The target is a DUF4429 domain-containing protein from Bacillales.

Target sequence: MKTFSFKLYGGYKVNLDKKELTIDYQGEKWWFITRSKPRTKTIAFDDIVQVDYKESGMTFGYIRLITKENAGYPSSTYVARNDENAFMVEKDEITQLNEVLDLLKKRCNTIEFKHLKA

Starting minibinder: SISPQDADDVRANVPELAILSRQMAIAAAIGSEEAREAYRQSLERYLDVSSRHLPLLRRIANQ

A model of the two together, with the target as the first chain:
């Protein structure tokens, strides 16, 4: 099992195991206000039909894992931040982004990796 | 006219700026020592998102 941390919003812990990926969103609080609650999503690699990703730029970057359930919506930063199959990536997290992508390519070697620009 | 990509980028940034502005207003109204740190955290993020949004606005304005 390999674990990565991404800091945007309340933070994401992403665990890649042999057969599945888990996105563990920590929830976000500002002072006394809860902006969003924690959630955990587990996605089997066999259920992933495509991986969409973008580096941080004029909007935050992301990795979005496309399954049958979320394939109806084209990827964008707005869609990704509202998708439990996605996590957001900052400018200084490019190494972690690339390491996760490399592991995904090993686990899901028959699917498309779509690099979104802008 | 605004491209679909530019519209998506606006939709990604503008609501976050609005939330952060509201947080800063709340912290400023309270004015305690704890509010200063809360204000600073919101301002830091506001400045980051604003700096990303400004080139987008310039691109749209120059079309």
């Amino acid at each position: 099992m390999k674990t990565f941390s991404f800091k945007l919003y309340g933070g994401y812990k992403v665990n890649l195991d042999k057969k599945e990926l888990t996105i563990d969103y920590q929830g976000e609080k500002w002072w006394f206000i809860t902006r969003s609650k924690p959630r955990t999503k587990t996605i089997a690699f066999d259920d992933i039909v495509q991986v969409d990703y973008k580096e941080s730029g004029m909007t935050f970057g992301y990795i979005r894992l496309i399954t049958k359930e979320n394939a109806g919506y084209p990827s964008s930063t707005y869609v990704a931040r509202n998708d439990e199959n996605a996590f957001m990536v900052e400018k200084d997290e490019i190494t972690q982004l690339n390491e996760v992508l490399d592991l995904l390519k090993k686990r899901c070697n028959t699917i498309e990796f779509k690099h979104l620009k802008a | 006219s605004i491209s679909p990509q530019d519209a998506d980028d606006v939709r990604a940034n503008v609501p976050e700026l609005a939330i952060l502005s509201r947080q800063m207003a709340i912290a400023a109204a309270i004015g305690s020592e704890e509010a200063r740190e809360a204000y600073r955290q919101s301002l830091e993020r506001y400045l980051d998102v604003s700096s990303r949004h400004l080139p987008l606005l310039r691109r749209i304005a120059n079309q």

All structures and binding effects here are computed predictions, not experimental measurements.

The first variant is E16R/R52T. Binder E16 forms salt bridges with target R35 and R81, while binder R52 pairs with target E90, hydrogen-bonds to S56 and the G57 backbone, and lies against M58 and F60. In this variant, the binder's predicted hold on the target is far weaker. No reliable bound arrangement emerges. Reversing a charge beside two arginines and shortening a well-connected side chain could each be responsible.

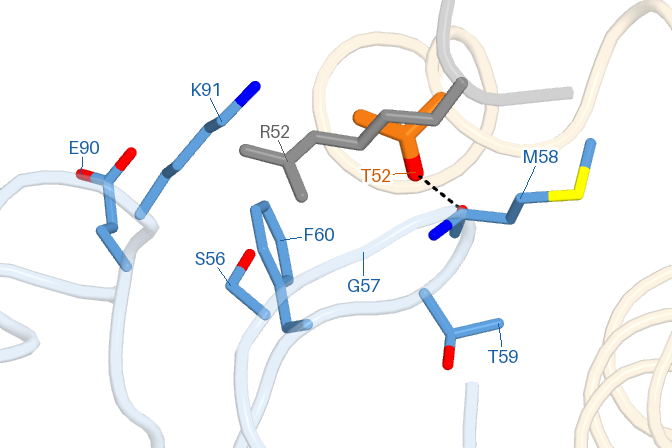
R52T, with the old side chain in gray, the new in orange, and target residues including S56, M58, F60 and E90 in blue. In every panel, a dashed line is a polar contact in that particular model; the text follows the consensus of the predictions, so the two can differ.

Q5E/I19S/Q23R alters the binder's first helix, where Q5 has no lasting contact, I19 grazes target R35 and Q23 rests on target W30. Predicted affinity falls sharply relative to the starting design. The complex is too uncertain to single out an edit.

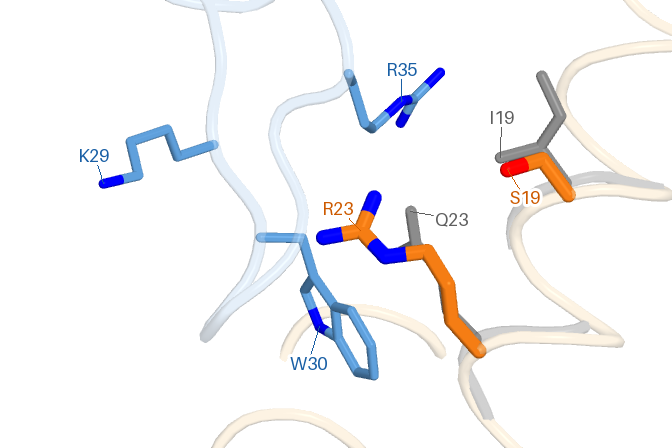
Q23R and I19S on the earlier pose, near target K29, W30 and R35.

Q23R/L56N pairs the same edit beside target W30 with one in the second helix, where L56 brushes target M58. Computed affinity turns out far lower. The binder has no dependable placement, so contacts offer no explanation.

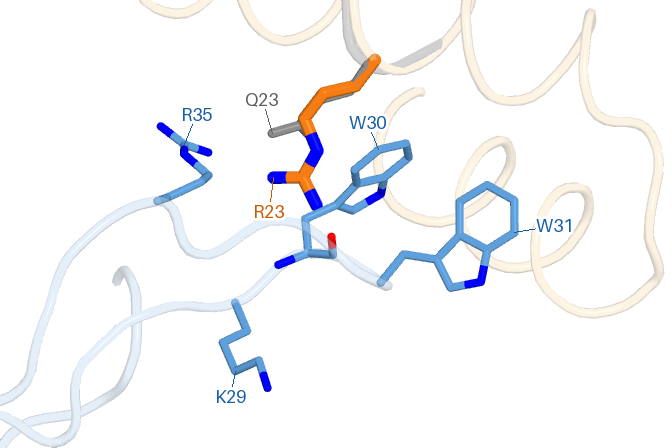
Q23R on the earlier pose, near target W30, W31 and R35.

D9K/R45I/V49Q replaces D9, which touches target T59; R45, which meets target Y9 and pairs with E28; and V49, which skims target F60. The modelled hold is far weaker, with no settled pose. Losing a salt bridge or adding polarity beside an aromatic ring may contribute.

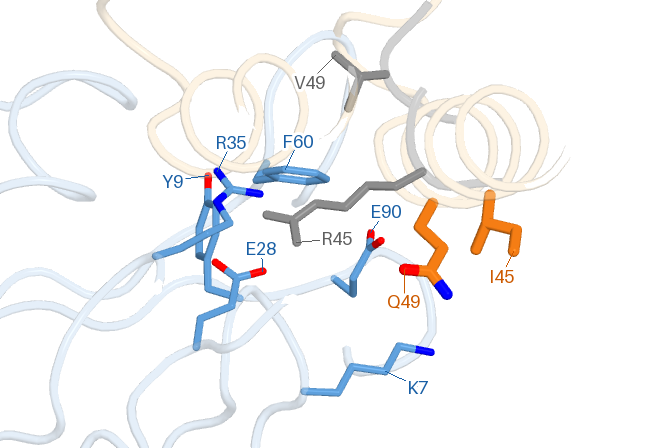
R45I and V49Q on the earlier pose, near target Y9, E28 and F60.

Q5E/I19S leaves binder Q23 intact and changes two residues whose only contact is the light touch of I19 on target R35. Predicted affinity drops far below that of the start, and the pose is unresolved. The earlier triple edit therefore did not need Q23R to fare badly.

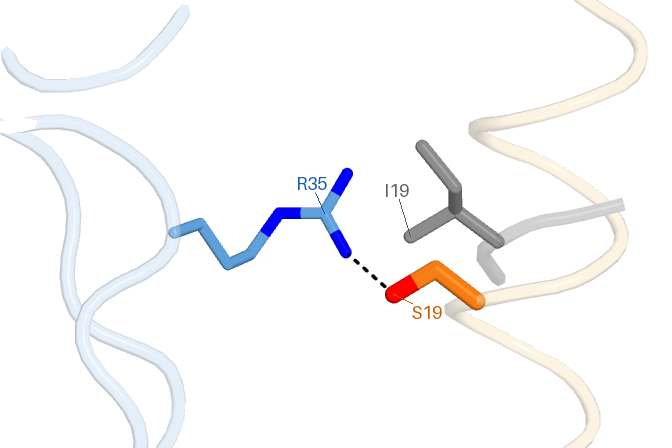
I19S beside target R35.

S1P/L47Q/H53L changes the binder's first residue and two in its second helix, none in steady contact with the target. Expected affinity turns out far lower, with no trustworthy complex. Direct contacts cannot explain this; an effect on the binder's own fold is possible.

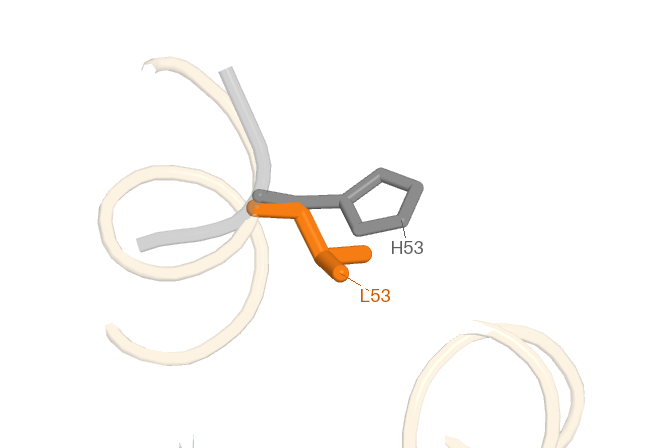
H53L, with no target residue near enough to draw.

Q23R/P55A, again made on the starting design, replaces the glutamine on target W30 and a second-helix proline that scarcely reaches target M58. The predicted hold is far stronger, and this becomes the best design so far, with both edits carried forward. Binder R23 stays on W30 and gains a salt bridge to target E28, despite the nearby positive charge of target R35. Binder A55 settles against M58, while binder E16 loses its bridge to target R81. Alanine suits a helix better than proline, which may improve the fit, but neither edit is tested alone.

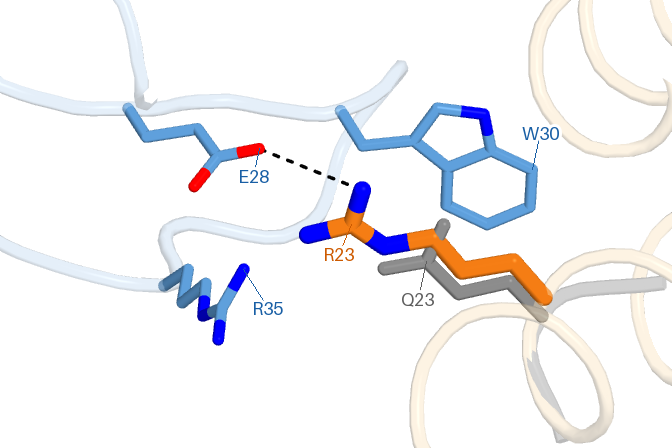
Q23R with target E28, W30 and R35.

S50A/L56N changes a serine with no steady contact and a leucine now resting on target M58. Computed affinity decreases greatly relative to the best design so far. Binder A50 remains out of contact, and N56 still meets M58. A polar amide is probably a poorer partner for methionine, and asparagine also favors helices less, though S50A may share responsibility.

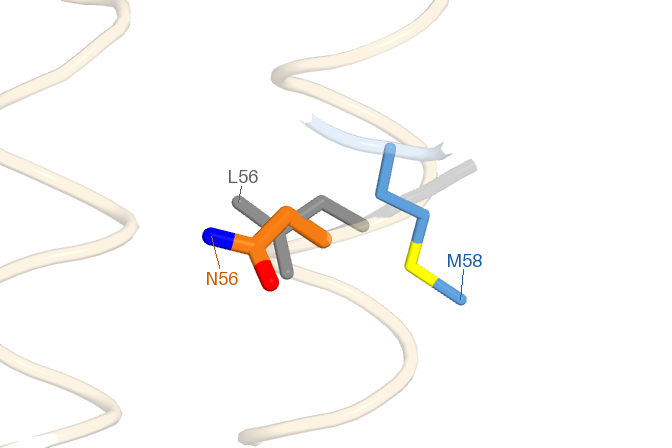
L56N beside target M58.

D8S/E16K removes two acids from the first helix: D8 hydrogen-bonds to target S76, and E16 pairs with target R35. Predicted affinity turns out far lower, and no clear pose remains. Both variants with a positive residue at binder position 16 fare badly, suggesting repulsion from the target's arginines, although each carries another edit.

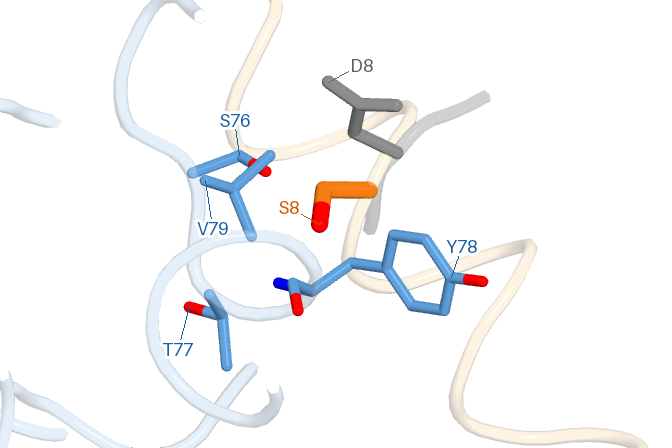
D8S on the earlier pose, near target S76, T77, Y78 and V79.

I26F/A38V/S42F enlarges three binder residues around target W30. I26 leans on it, S42 hydrogen-bonds to it, and A38 makes a backbone hydrogen bond to it while touching both it and target W31. The modelled hold is far weaker. No convincing complex forms, perhaps because the larger side chains together crowd the tryptophans.

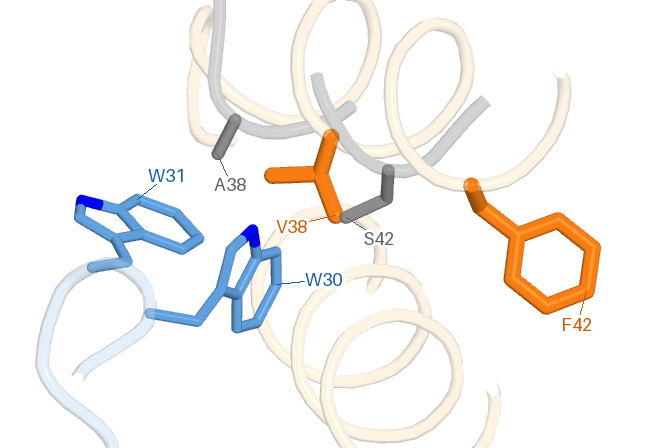
A38V and S42F on the earlier pose, beside target W30 and W31.

I19L/A35G/A55P edits residues lying against target R35, W31 and M58, respectively. Expected affinity falls steeply relative to the best design so far, and the binder's placement is uncertain. Glycine and proline both tend to destabilize helices, so the second helix may suffer.

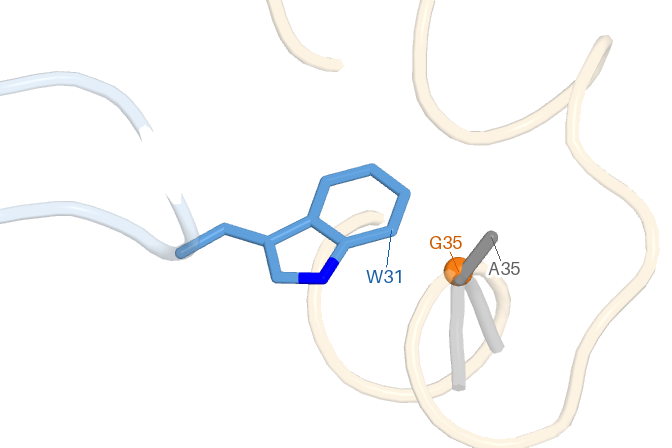
A35G on the earlier pose, beside target W31.

D9F/D48T/R59Q replaces D9 on target T59, D48 near the like-charged target E90, and R59 on target M58. Computed affinity turns out far lower, without a reliable pose. Any relief of repulsion at position 48 is apparently outweighed.

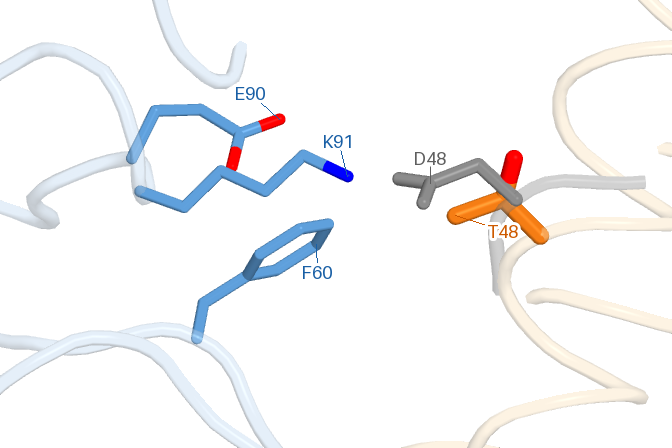
D48T on the earlier pose, near target F60, E90 and K91.

I26Y/A38F/R45N changes two neighbors of target W30 and the arginine paired with target E28. The predicted hold is weaker. Binder Y26 reaches target W30 and I33, but F38 touches W30 without the backbone hydrogen bond, and N45 has no steady partner. Binder S42 also loses its bond to W30, and binder E16 trades its bridge with target R35 for a hydrogen bond to target Y9. The added aromatic surface seems not to repay the lost polar interactions.

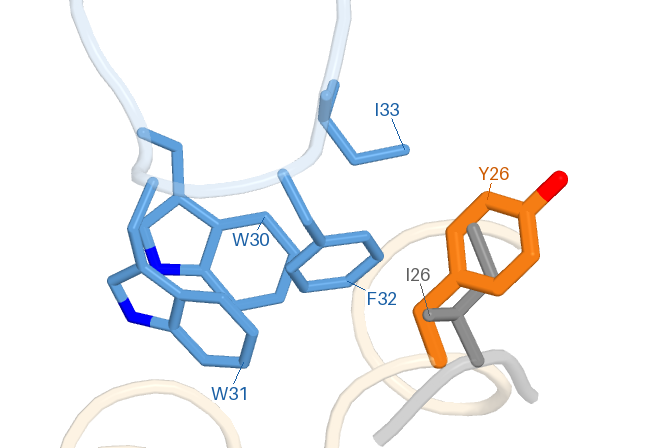
I26Y with target W30, W31, F32 and I33.

A35G/A38E/R59F alters two alanines at the target's tryptophan pair and the arginine on target M58. Modelled affinity decreases relative to the best design so far. Binder F59 keeps the M58 contact, but G35 and E38 no longer touch target W31, and binder positions 38 and 42 lose their hydrogen bonds to target W30. Binder R45 parts from target E28, while binder E16 regains target R81. A looser fit around the tryptophans is a plausible cause.

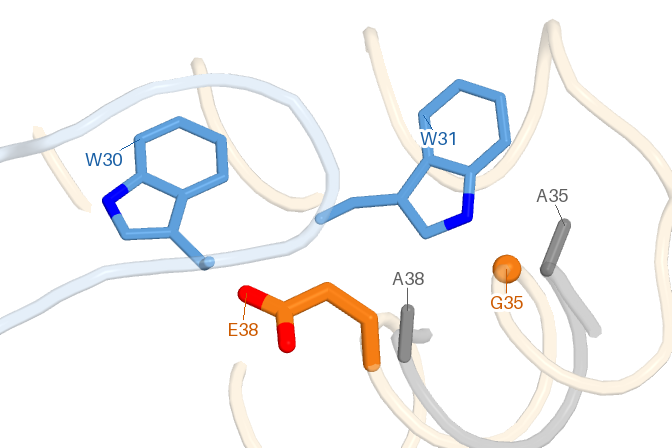
A38E and A35G beside target W30 and W31.

R11L/D48S replaces the arginine lying on target Y78 and the aspartate near target E90. Predicted affinity turns out far lower, with no well-defined complex. Arginine may suit the tyrosine ring better than leucine does, or D48 may matter more than its contacts suggest.

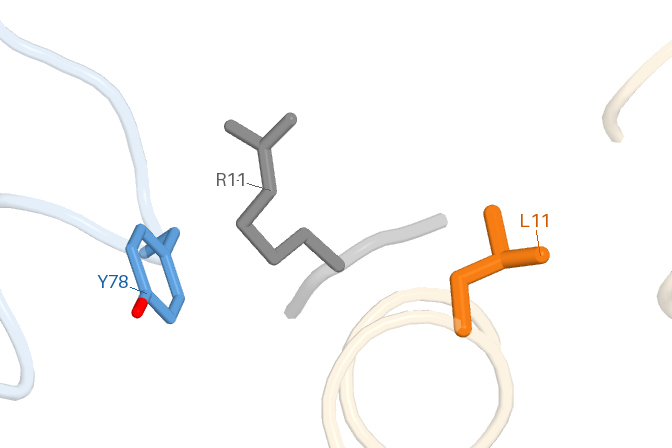
R11L on the earlier pose, beside target Y78.

R23Q/A38H/R59K edits the arginine that meets target E28 and W30, the alanine against target W30 and W31, and the arginine on target M58. The computed hold is about unchanged, and the edits are not kept. Binder Q23 loses the salt bridge but stays on W30, and K59 stays on M58. Binder H38 preserves the backbone bond to W30 and adds a hydrogen bond to W31. Position 38 can thus accept a larger residue, and gains and losses may cancel.

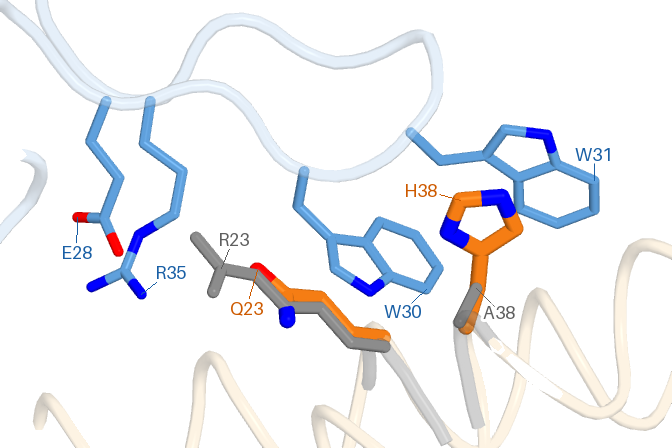
A38H and R23Q with target E28, W30, W31 and R35.

P15A/I19S/A55R changes a first-helix proline with no steady contact, the isoleucine against target R35 and the alanine on target M58. Predicted affinity increases relative to the best design so far, and all three edits are kept. Binder A15 grazes target R81, S19 hydrogen-bonds to R35, and R55 lies against M58. Binder E16 shifts its salt bridge from R35 to R81, hydrogen-bonds to target Y9 and touches target F60. Binder R23 loses both its bridge to target E28 and its unfavorable closeness to R35. Since I19S also appears in two much poorer variants, its effect may depend on context, such as removal of the proline, or Q5E may have caused those losses.

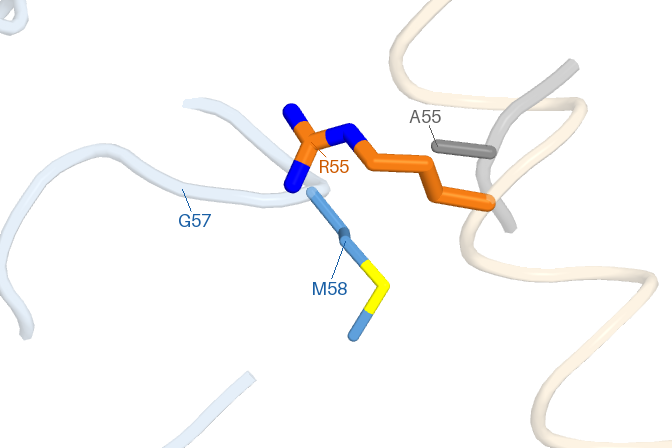
A55R beside target G57 and M58.

This variant is the best overall. It differs from the start by P15A/I19S/Q23R/P55R and is predicted to bind far more strongly, through a confidently modelled interface.

Final sequence: SISPQDADDVRANVAELASLSRRMAIAAAIGSEEAREAYRQSLERYLDVSSRHLRLLRRIANQ

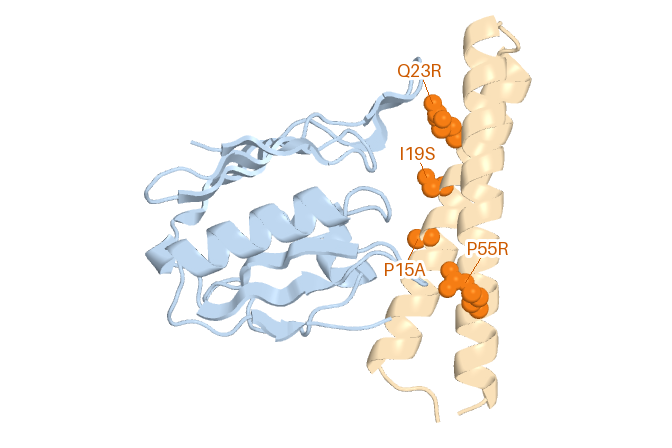
The final complex, with the target pale blue, the binder pale orange and the side chains of P15A/I19S/Q23R/P55R as orange spheres.

The predictions favor a binder that covers two nonpolar patches. Target W30 and W31 are met by compact or aliphatic residues at binder positions 26, 27, 30, 35 and 38, alongside the long chains of R22 and R23. Target M58 and F60 are met by binder V49 and L56 and the arginines at 45, 52, 55 and 59. Around these patches, the favored pattern is an acid at binder position 16 facing the target's arginines, R52 engaging target S56, G57 and E90, hydrogen-bonding side chains at binder 8, 13 and 19, and R11 on target Y78.

Both improvements replace a helical proline, whereas the salt bridge from binder R23 appears dispensable. The predictions argue against a positive charge at 16, asparagine at 56, glycine at 35, proline at 55 and several bulky replacements together around the tryptophans. Because every variant combines edits, these preferences at single positions remain inferences.